Q: The target is bacterial riboflavin synthase, with this sequence: MFSGIIDRLGAVQSVRDDDGARVFEIDTTYGDLALGESVAINGVCLTVVTFDAAGLAEFYVSPESLSRTALGSIQTGDRVNLERAVALETKLSGHLVQGHVDGIATLSSIEEQAGAHLIELELPQSLGRYCVEKGSISLDGISLTINNLDDHAAGSRIGLTIIPHTWTHTNLHARQVGDQIHVENDVIAKYVERLCLGYNAQ

The starting minibinder has this sequence: STKEEEIEELELVILNAKARIRFYKDGEGSFGYLNPEYLDNYSEEERKNIVEALKIIKKFAEKDLEELKAQ

This is the structural model for those sequences.
Amino acid sequence: MFSGIIDRLGAVQSVRDDDGARVFEIDTTYGDLALGESVAINGVCLTVVTFDAAGLAEFYVSPESLSRTALGSIQTGDRVNLERAVALETKLSGHLVQGHVDGIATLSSIEEQAGAHLIELELPQSLGRYCVEKGSISLDGISLTINNLDDHAAGSRIGLTIIPHTWTHTNLHARQVGDQIHVENDVIAKYVERLCLGYNAQ
Amino acid sequence: STKEEEIEELELVILNAKARIRFYKDGEGSFGYLNPEYLDNYSEEERKNIVEALKIIKKFAEKDLEELKAQ
Repeated sequence: MFSGIIDRLGAVQSVRDDDGARVFEIDTTYGDLALGESVAINGVCLTVVTFDAAGLAEFYVSPESLSRTALGSIQTGDRVNLERAVALETKLSGHLVQGHVDGIATLSSIEEQAGAHLIELELPQSLGRYCVEKGSISLDGISLTINNLDDHAAGSRIGLTIIPHTWTHTNLHARQVGDQIHVENDVIAKYVERLCLGYNAQ
Repeated sequence: STKEEEIEELELVILNAKARIRFYKDGEGSFGYLNPEYLDNYSEEERKNIVEALKIIKKFAEKDLEELKAQ
């Protein structure tokens, strides 16, 4: 379980393919990693496989996780959002996430205005159906508020205002138009749909 | 989905509902990377209605979780 607040950026040191899976070596700078600890990488919950005292760690990505995410597009030298799993004693915030990506959006617009950044994303209809203005969404593991929502023939477009702190402390400052972004929808929105359609939807 | 995955999802719904009730009712906690004026966009009546809706959602999720664990 994750809060959607990014701890730091990690640096991808190497990427290797291993029999349809992928192994990332990431400099996390965490000095106190534990074997089997969960870390969200761009909003995808992954398990630490190996690590050293400086936080150089390996993460295994299954073929299924590769097929359902944009982790396959990560290259050596990329910076990635990191968040460690929330402990039970941690005070809960208003938006908690699983670290299980629901799908992929495309970054379609970036515009700087008065120090903030206005971004737009294109979502397939399967993801956009859970979006509302002022609602919550996780983008690359970043818990954000939707400012604008426009439906169109190909799906949905969402707009977000990114304040300067968020821009500089997450991977967003390095993103470009056309980039694939991990989406996790609000779990409350998904649960409400289940209630409205009836249990074990026919 | 496995039974364990469904339990985890329902627990997450309940935790989110509890935390959001505190946020909308009392202004307590955080809500991701919010704009500082976020709550100012809601009247007192609108926040009350959101809290009541969240309580209903939480109650449904708690009932579903209890039933699932009893299987």

A: The structures and effects on binding described here are a model's predictions, plausible estimates rather than measurements.

Q: The first trial is F60L, in the binder's third helix. What happens?

A: Predicted affinity falls. The binder's F60 lies against target Y191 and L195, and its backbone hydrogen-bonds to Y191. Leucine keeps the bond but loses both side-chain contacts, probably because it is too small to cover that hydrophobic surface. A new hydrogen bond from binder S30 to target S93 does not compensate, and the parent sequence stays unchanged.

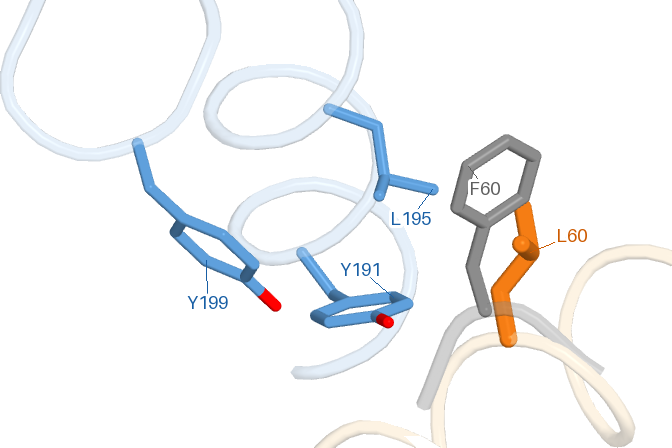
F60L beside target Y191, L195 and Y199, with the old side chain in gray, the new one in orange and target residues in blue. Only one of the repeated predictions is pictured each time, with dashes for its possible hydrogen bonds; the discussion ignores those that don't recur across predictions.

Q: What does L34I do in the binder's loop?

A: The swap is computed to be unfavorable. Leucine rests against target T145, whereas isoleucine only grazes it, although binder Y38 picks up a contact with target K134. The two side chains are equal in size, so isoleucine's branching near the backbone may simply put its bulk in a less useful place. L34 stays.

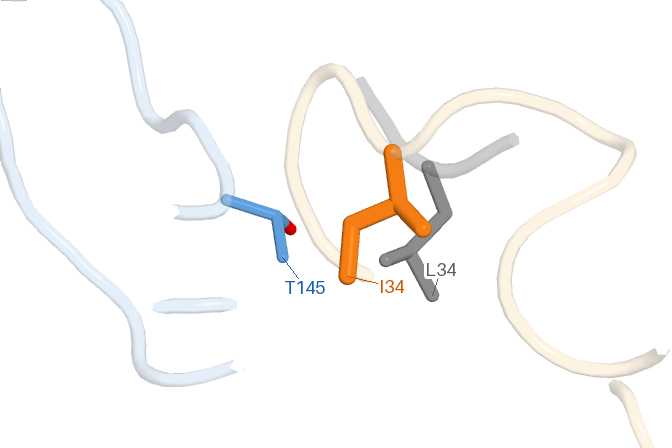
L34I shown with target T145.

Q: And Y42F, also in a binder loop?

A: It is a predicted loss, so Y42 is retained. Either ring sits against target K134, and the only contact lost is elsewhere, between binder F31 and target H95. The swap removes just a hydroxyl, and the contacts do not clearly explain why that matters.

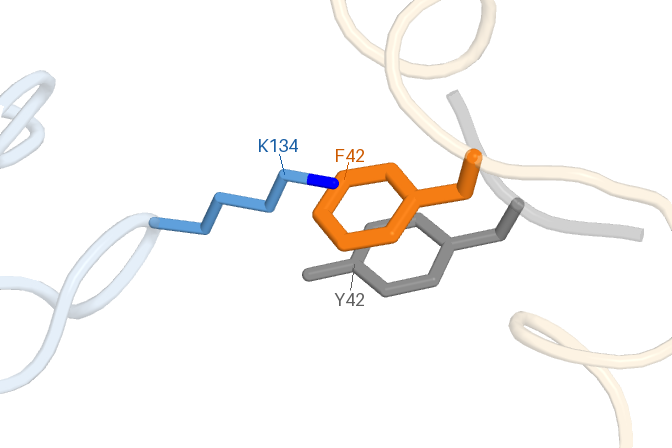
Y42F next to target K134.

Q: How do L10Q and L54N fare together, in the binder's first and third helices?

A: Predicted affinity falls sharply, and the model cannot place the binder with any certainty. In the parent sequence, L10 touches target Y191 and L54 lies at the fringe of target I188. Replacing both leucines with polar amides could weaken the interface or the binder's own fold, but their effects cannot be separated. Neither is kept.

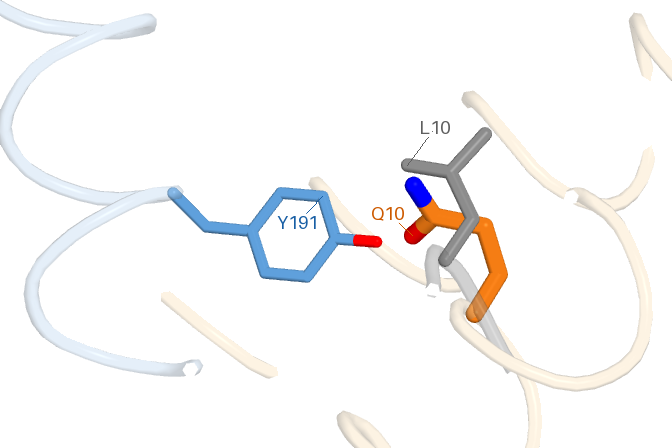
L10Q, one of the two swaps, with target Y191.

Q: What about E6I with D64T, in those same helices?

A: The pair is a large predicted loss, with a binding arrangement too uncertain to read new contacts from. Binder E6 is originally just within reach of target R194, while D64 hydrogen-bonds to target Y191 and Y199. Both swaps remove a negative charge, and threonine may not reproduce aspartate's bonds, but either could be responsible. Both are dropped.

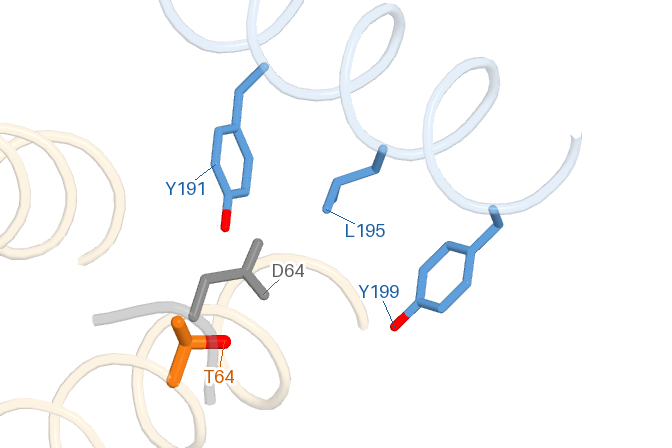
D64T near target Y191, L195 and Y199.

Q: What follows from S30Q in the binder's loop?

A: Predicted affinity rises. The backbone hydrogen bond to target G94 survives, and the longer glutamine now lies against target S93. That added contact plausibly helps seat the binder's loop against the target's, even though binder L15 loses touch with target L92. Q30 enters the parent sequence.

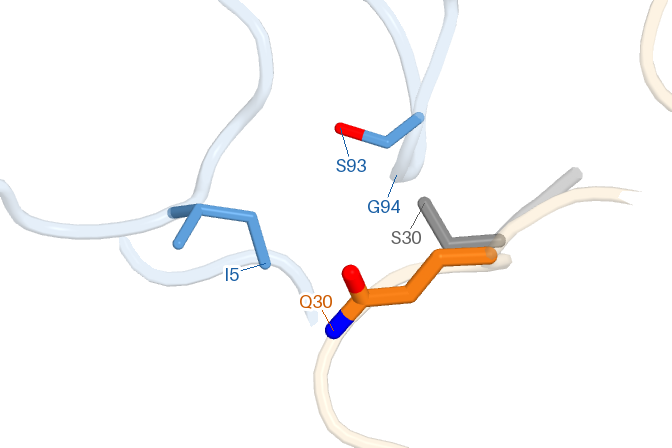
S30Q with target I5, S93 and G94.

Q: How does the binder respond to E9F in the first helix plus F31I in the loop?

A: The predicted effect is positive. E9 only skirts target Q98 and V187, but phenylalanine settles against V187, K190, Y191 and R194 on a target helix. A ring suits that setting, since lysine and arginine offer long hydrocarbon stems alongside the valine and tyrosine.

I31 keeps the contact with target G94 and gives up H95. Binder Y33 also loses its links to target S143 and T166, and Y38 its hydrogen bond to target K134. F9 looks like the likelier source of the gain, but the swaps are not tested separately. Both join Q30 in the parent sequence.

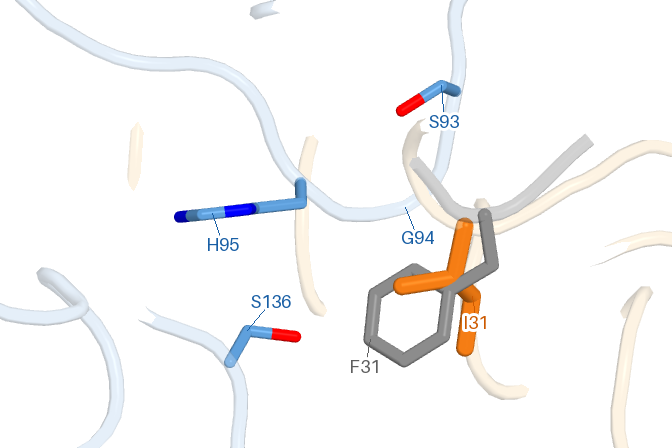
F31I among target S93, G94, H95 and S136.

Q: What is the result of L12M, in the binder's first helix?

A: Predicted affinity is essentially unchanged. Methionine reaches target M1, L96, V97 and Q98 just as leucine does, missing only V187. This largely hydrophobic patch seems to accept either similarly sized side chain. With no advantage to the swap, L12 remains.

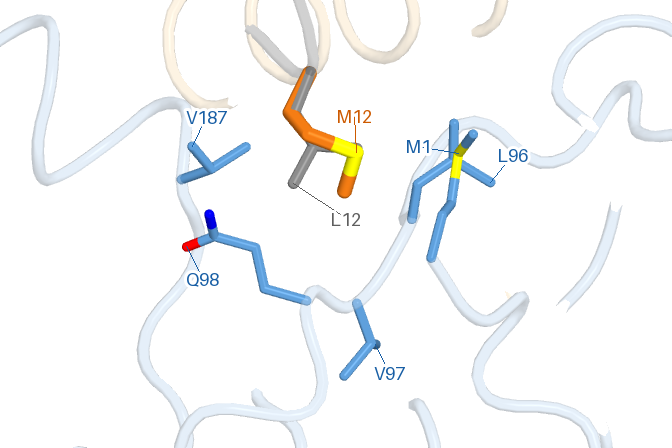
L12M with target M1, L96, V97, Q98 and V187.

Q: And L10W, in the same helix?

A: Predicted affinity decreases steeply. Tryptophan keeps leucine's contact with target Y191 and adds R194, while binder L15 and Y33 regain target L92 and T166, respectively. These additions do not account for the loss. The large ring might compete with binder F9, which uses both Y191 and R194, but that is conjecture. L10 stays.

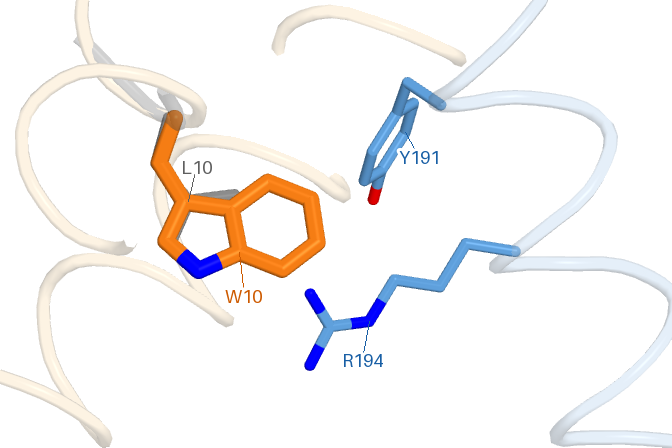
L10W beside target Y191 and R194.

Q: What comes of pairing R20H in the first helix with Y33L in the loop?

A: The pair is computed to be strongly unfavorable and is discarded. Binder R20 forms a salt bridge with target D186, hydrogen-bonds to the G94 backbone and touches I188. Histidine, shorter and mostly uncharged, retains only a faint contact with I188.

Binder Y33 lies against target I5 and I142 and bonds to the backbone of I6. Leucine instead meets I163 and bonds through its own backbone to T145. Binder L12 and N16 also lose target V187, and Q30 loses its bond to G94. Two anchors appear to go at once, so neither swap alone can be blamed.

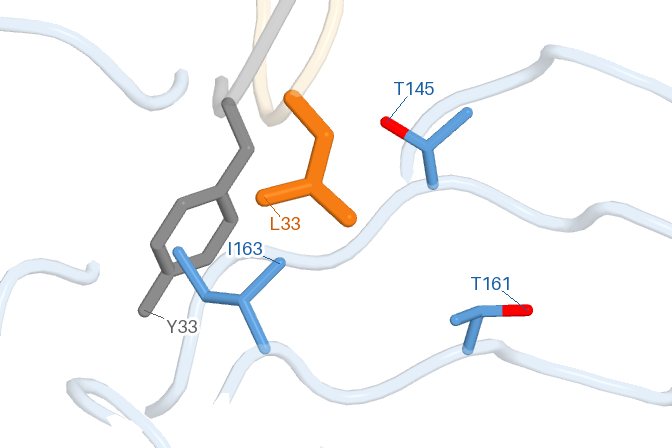
Y33L with target T145, T161 and I163, with the old binder overlaid on the new pose.

Q: What about A17L and A19L, both in the binder's first helix?

A: Together they give a large predicted loss. Both alanines make only glancing contact with the target, whereas L17 presses against I188 and L19 against L92 and L96. However, binder I57 loses target I188, Y42 loses target K134, and binder R22 comes close to the similarly charged target K91. The added bulk may push the binder out of position. The alanines stay.

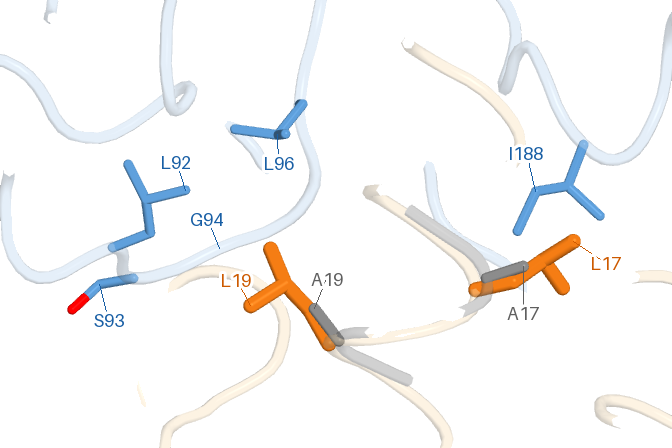
A19L and A17L with target L92, S93, G94, L96 and I188.

Q: How do the loop swaps Q30A and Y33R turn out?

A: The predicted effect is strongly negative. Alanine gives up Q30's close contact with target S93 and its backbone bond to G94. Arginine abandons target I5, I6 and I142, touching L144 and hydrogen-bonding to S143 and T166 instead. Binder G32 gains a backbone bond to target G94, but R20 and I31 both lose that residue. The loop seems to settle differently, with new polar bonds that are a poor exchange for the old fit. Neither swap is isolated, and neither is kept.

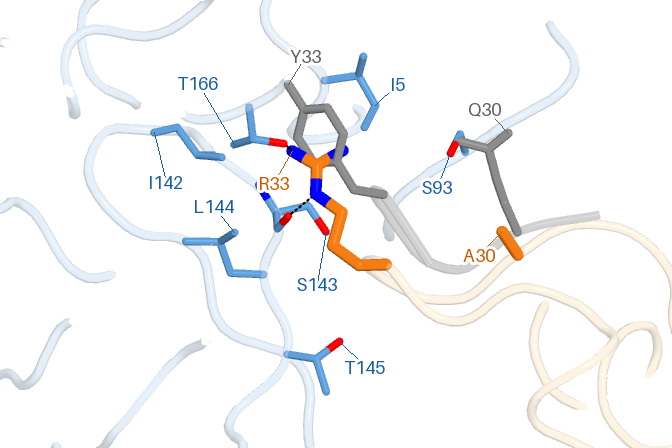
Y33R and Q30A with target I5, S93, I142, S143, L144, T145 and T166.

Q: What happens with F9M in the first helix and I31L in the loop?

A: Predicted affinity decreases. Methionine holds on to target V187 and Y191 but misses K190 and R194. Leucine keeps target G94 and recovers H95, while binder Y42 loses target K134. The result is consistent with a broad ring being useful at position 9, though I31L could contribute too. The parent sequence keeps F9 and I31.

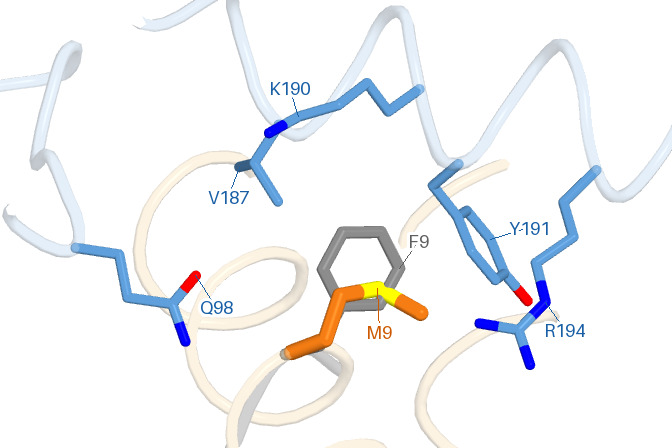
F9M with target Q98, V187, K190, Y191 and R194.

Q: And A19I alone, in the binder's first helix?

A: This is a predicted loss. Like the earlier leucine, isoleucine reaches target L92 and L96, and here binder Y33 also gains target T166. But binder R20 loses its hydrogen bond and contact with target G94, and I31 loses G94 too. Both larger residues tried at position 19 come with lost contacts elsewhere, suggesting that alanine lets the binder sit close. A19 stays.

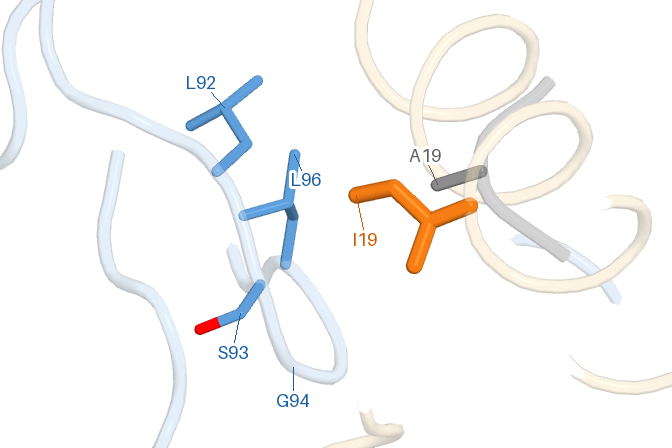
A19I beside target L92, S93, G94 and L96.

Q: What is the effect of Y24L in the first helix together with I31P in the loop?

A: The combination is computed to be unfavorable and is not carried forward. Neither residue at position 24 contacts the target consistently, and P31 only brushes target G94. Binder R20 loses G94, and G32 loses its backbone bond to target S93, despite gains by Y33 at target T166 and T170 and by Y38 at T145. Proline's restricted backbone may reshape the loop, though an indirect effect of Y24L cannot be excluded.

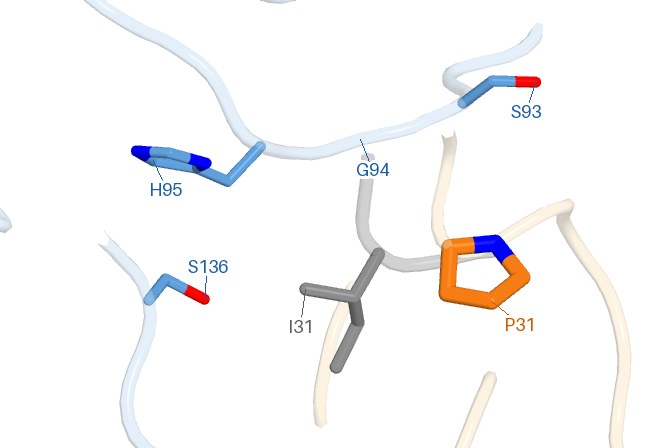
I31P with target S93, G94, H95 and S136.

Q: What does G32S do in that loop?

A: Predicted affinity falls a long way, so G32 stays. Glycine's backbone hydrogen-bonds to target S93, whereas serine touches L144 and bonds to T145. Binder I31 and Y33 gain backbone bonds to target S143, but R20 and I31 lose G94. The loop appears to shift toward the target's strand and away from S93 and G94, perhaps because its original shape needs glycine's flexibility or small size.

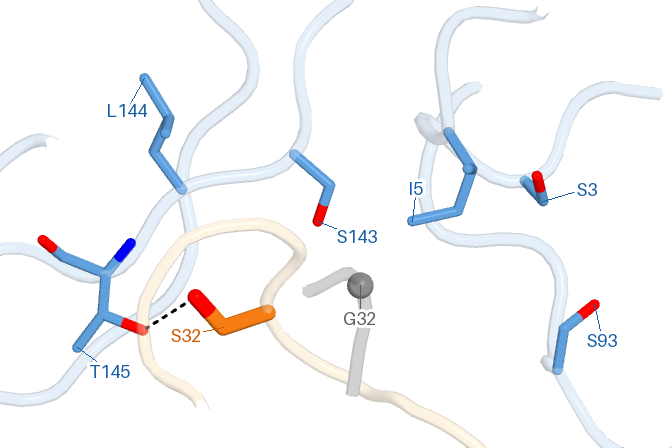
G32S with target S3, I5, S93, S143, L144 and T145.

Q: Which design is best overall?

A: The parent sequence carrying E9F, S30Q and F31I shows a large predicted gain over the start, with a confidently modelled interface. Its sequence is: STKEEEIEFLELVILNAKARIRFYKDGEGQIGYLNPEYLDNYSEEERKNIVEALKIIKKFAEKDLEELKAQ

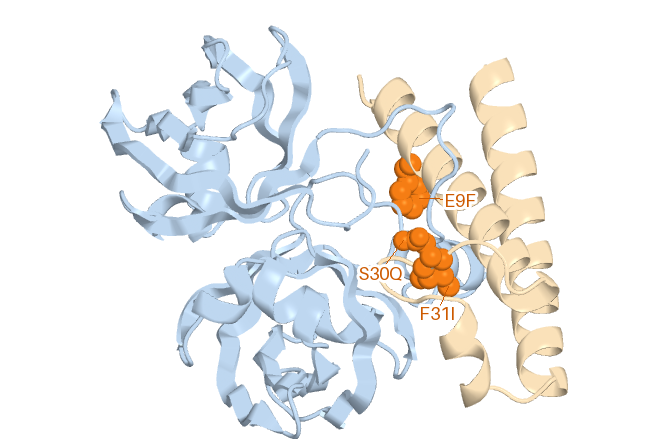
The whole final complex, with the target in pale blue, the binder in pale orange and side chains that differ from the start as orange spheres.

Q: What does this target want from a binder?

A: The predictions favor hydrophobic coverage of the target helix around V187, I188 and Y191, with aromatic rings at binder positions 9 and 60 and aliphatic residues at L10, V13 and I57. Acidic residues flank that patch, with binder E6 forming a salt bridge to target R194 and D64 bonding to Y191. Position 12 accepts leucine or methionine.

They also favor a close fit to the target loop from S93 to L96. Binder N16 and R20 hydrogen-bond to its backbone, R20 also pairs with target D186, and Q30, I31 and G32 run along S93 and G94. Beyond them, the preferred residues are tyrosine at 33 against target I5 and I142, leucine at 34 against T145, and tyrosine at 42 against K134.

The predictions argue against extra bulk at binder positions 10, 19 and 32, a smaller side chain at 60, and, less certainly, paired polar swaps at 10 and 54. Above all, they disfavor new contacts that come at the cost of the hold on target G94.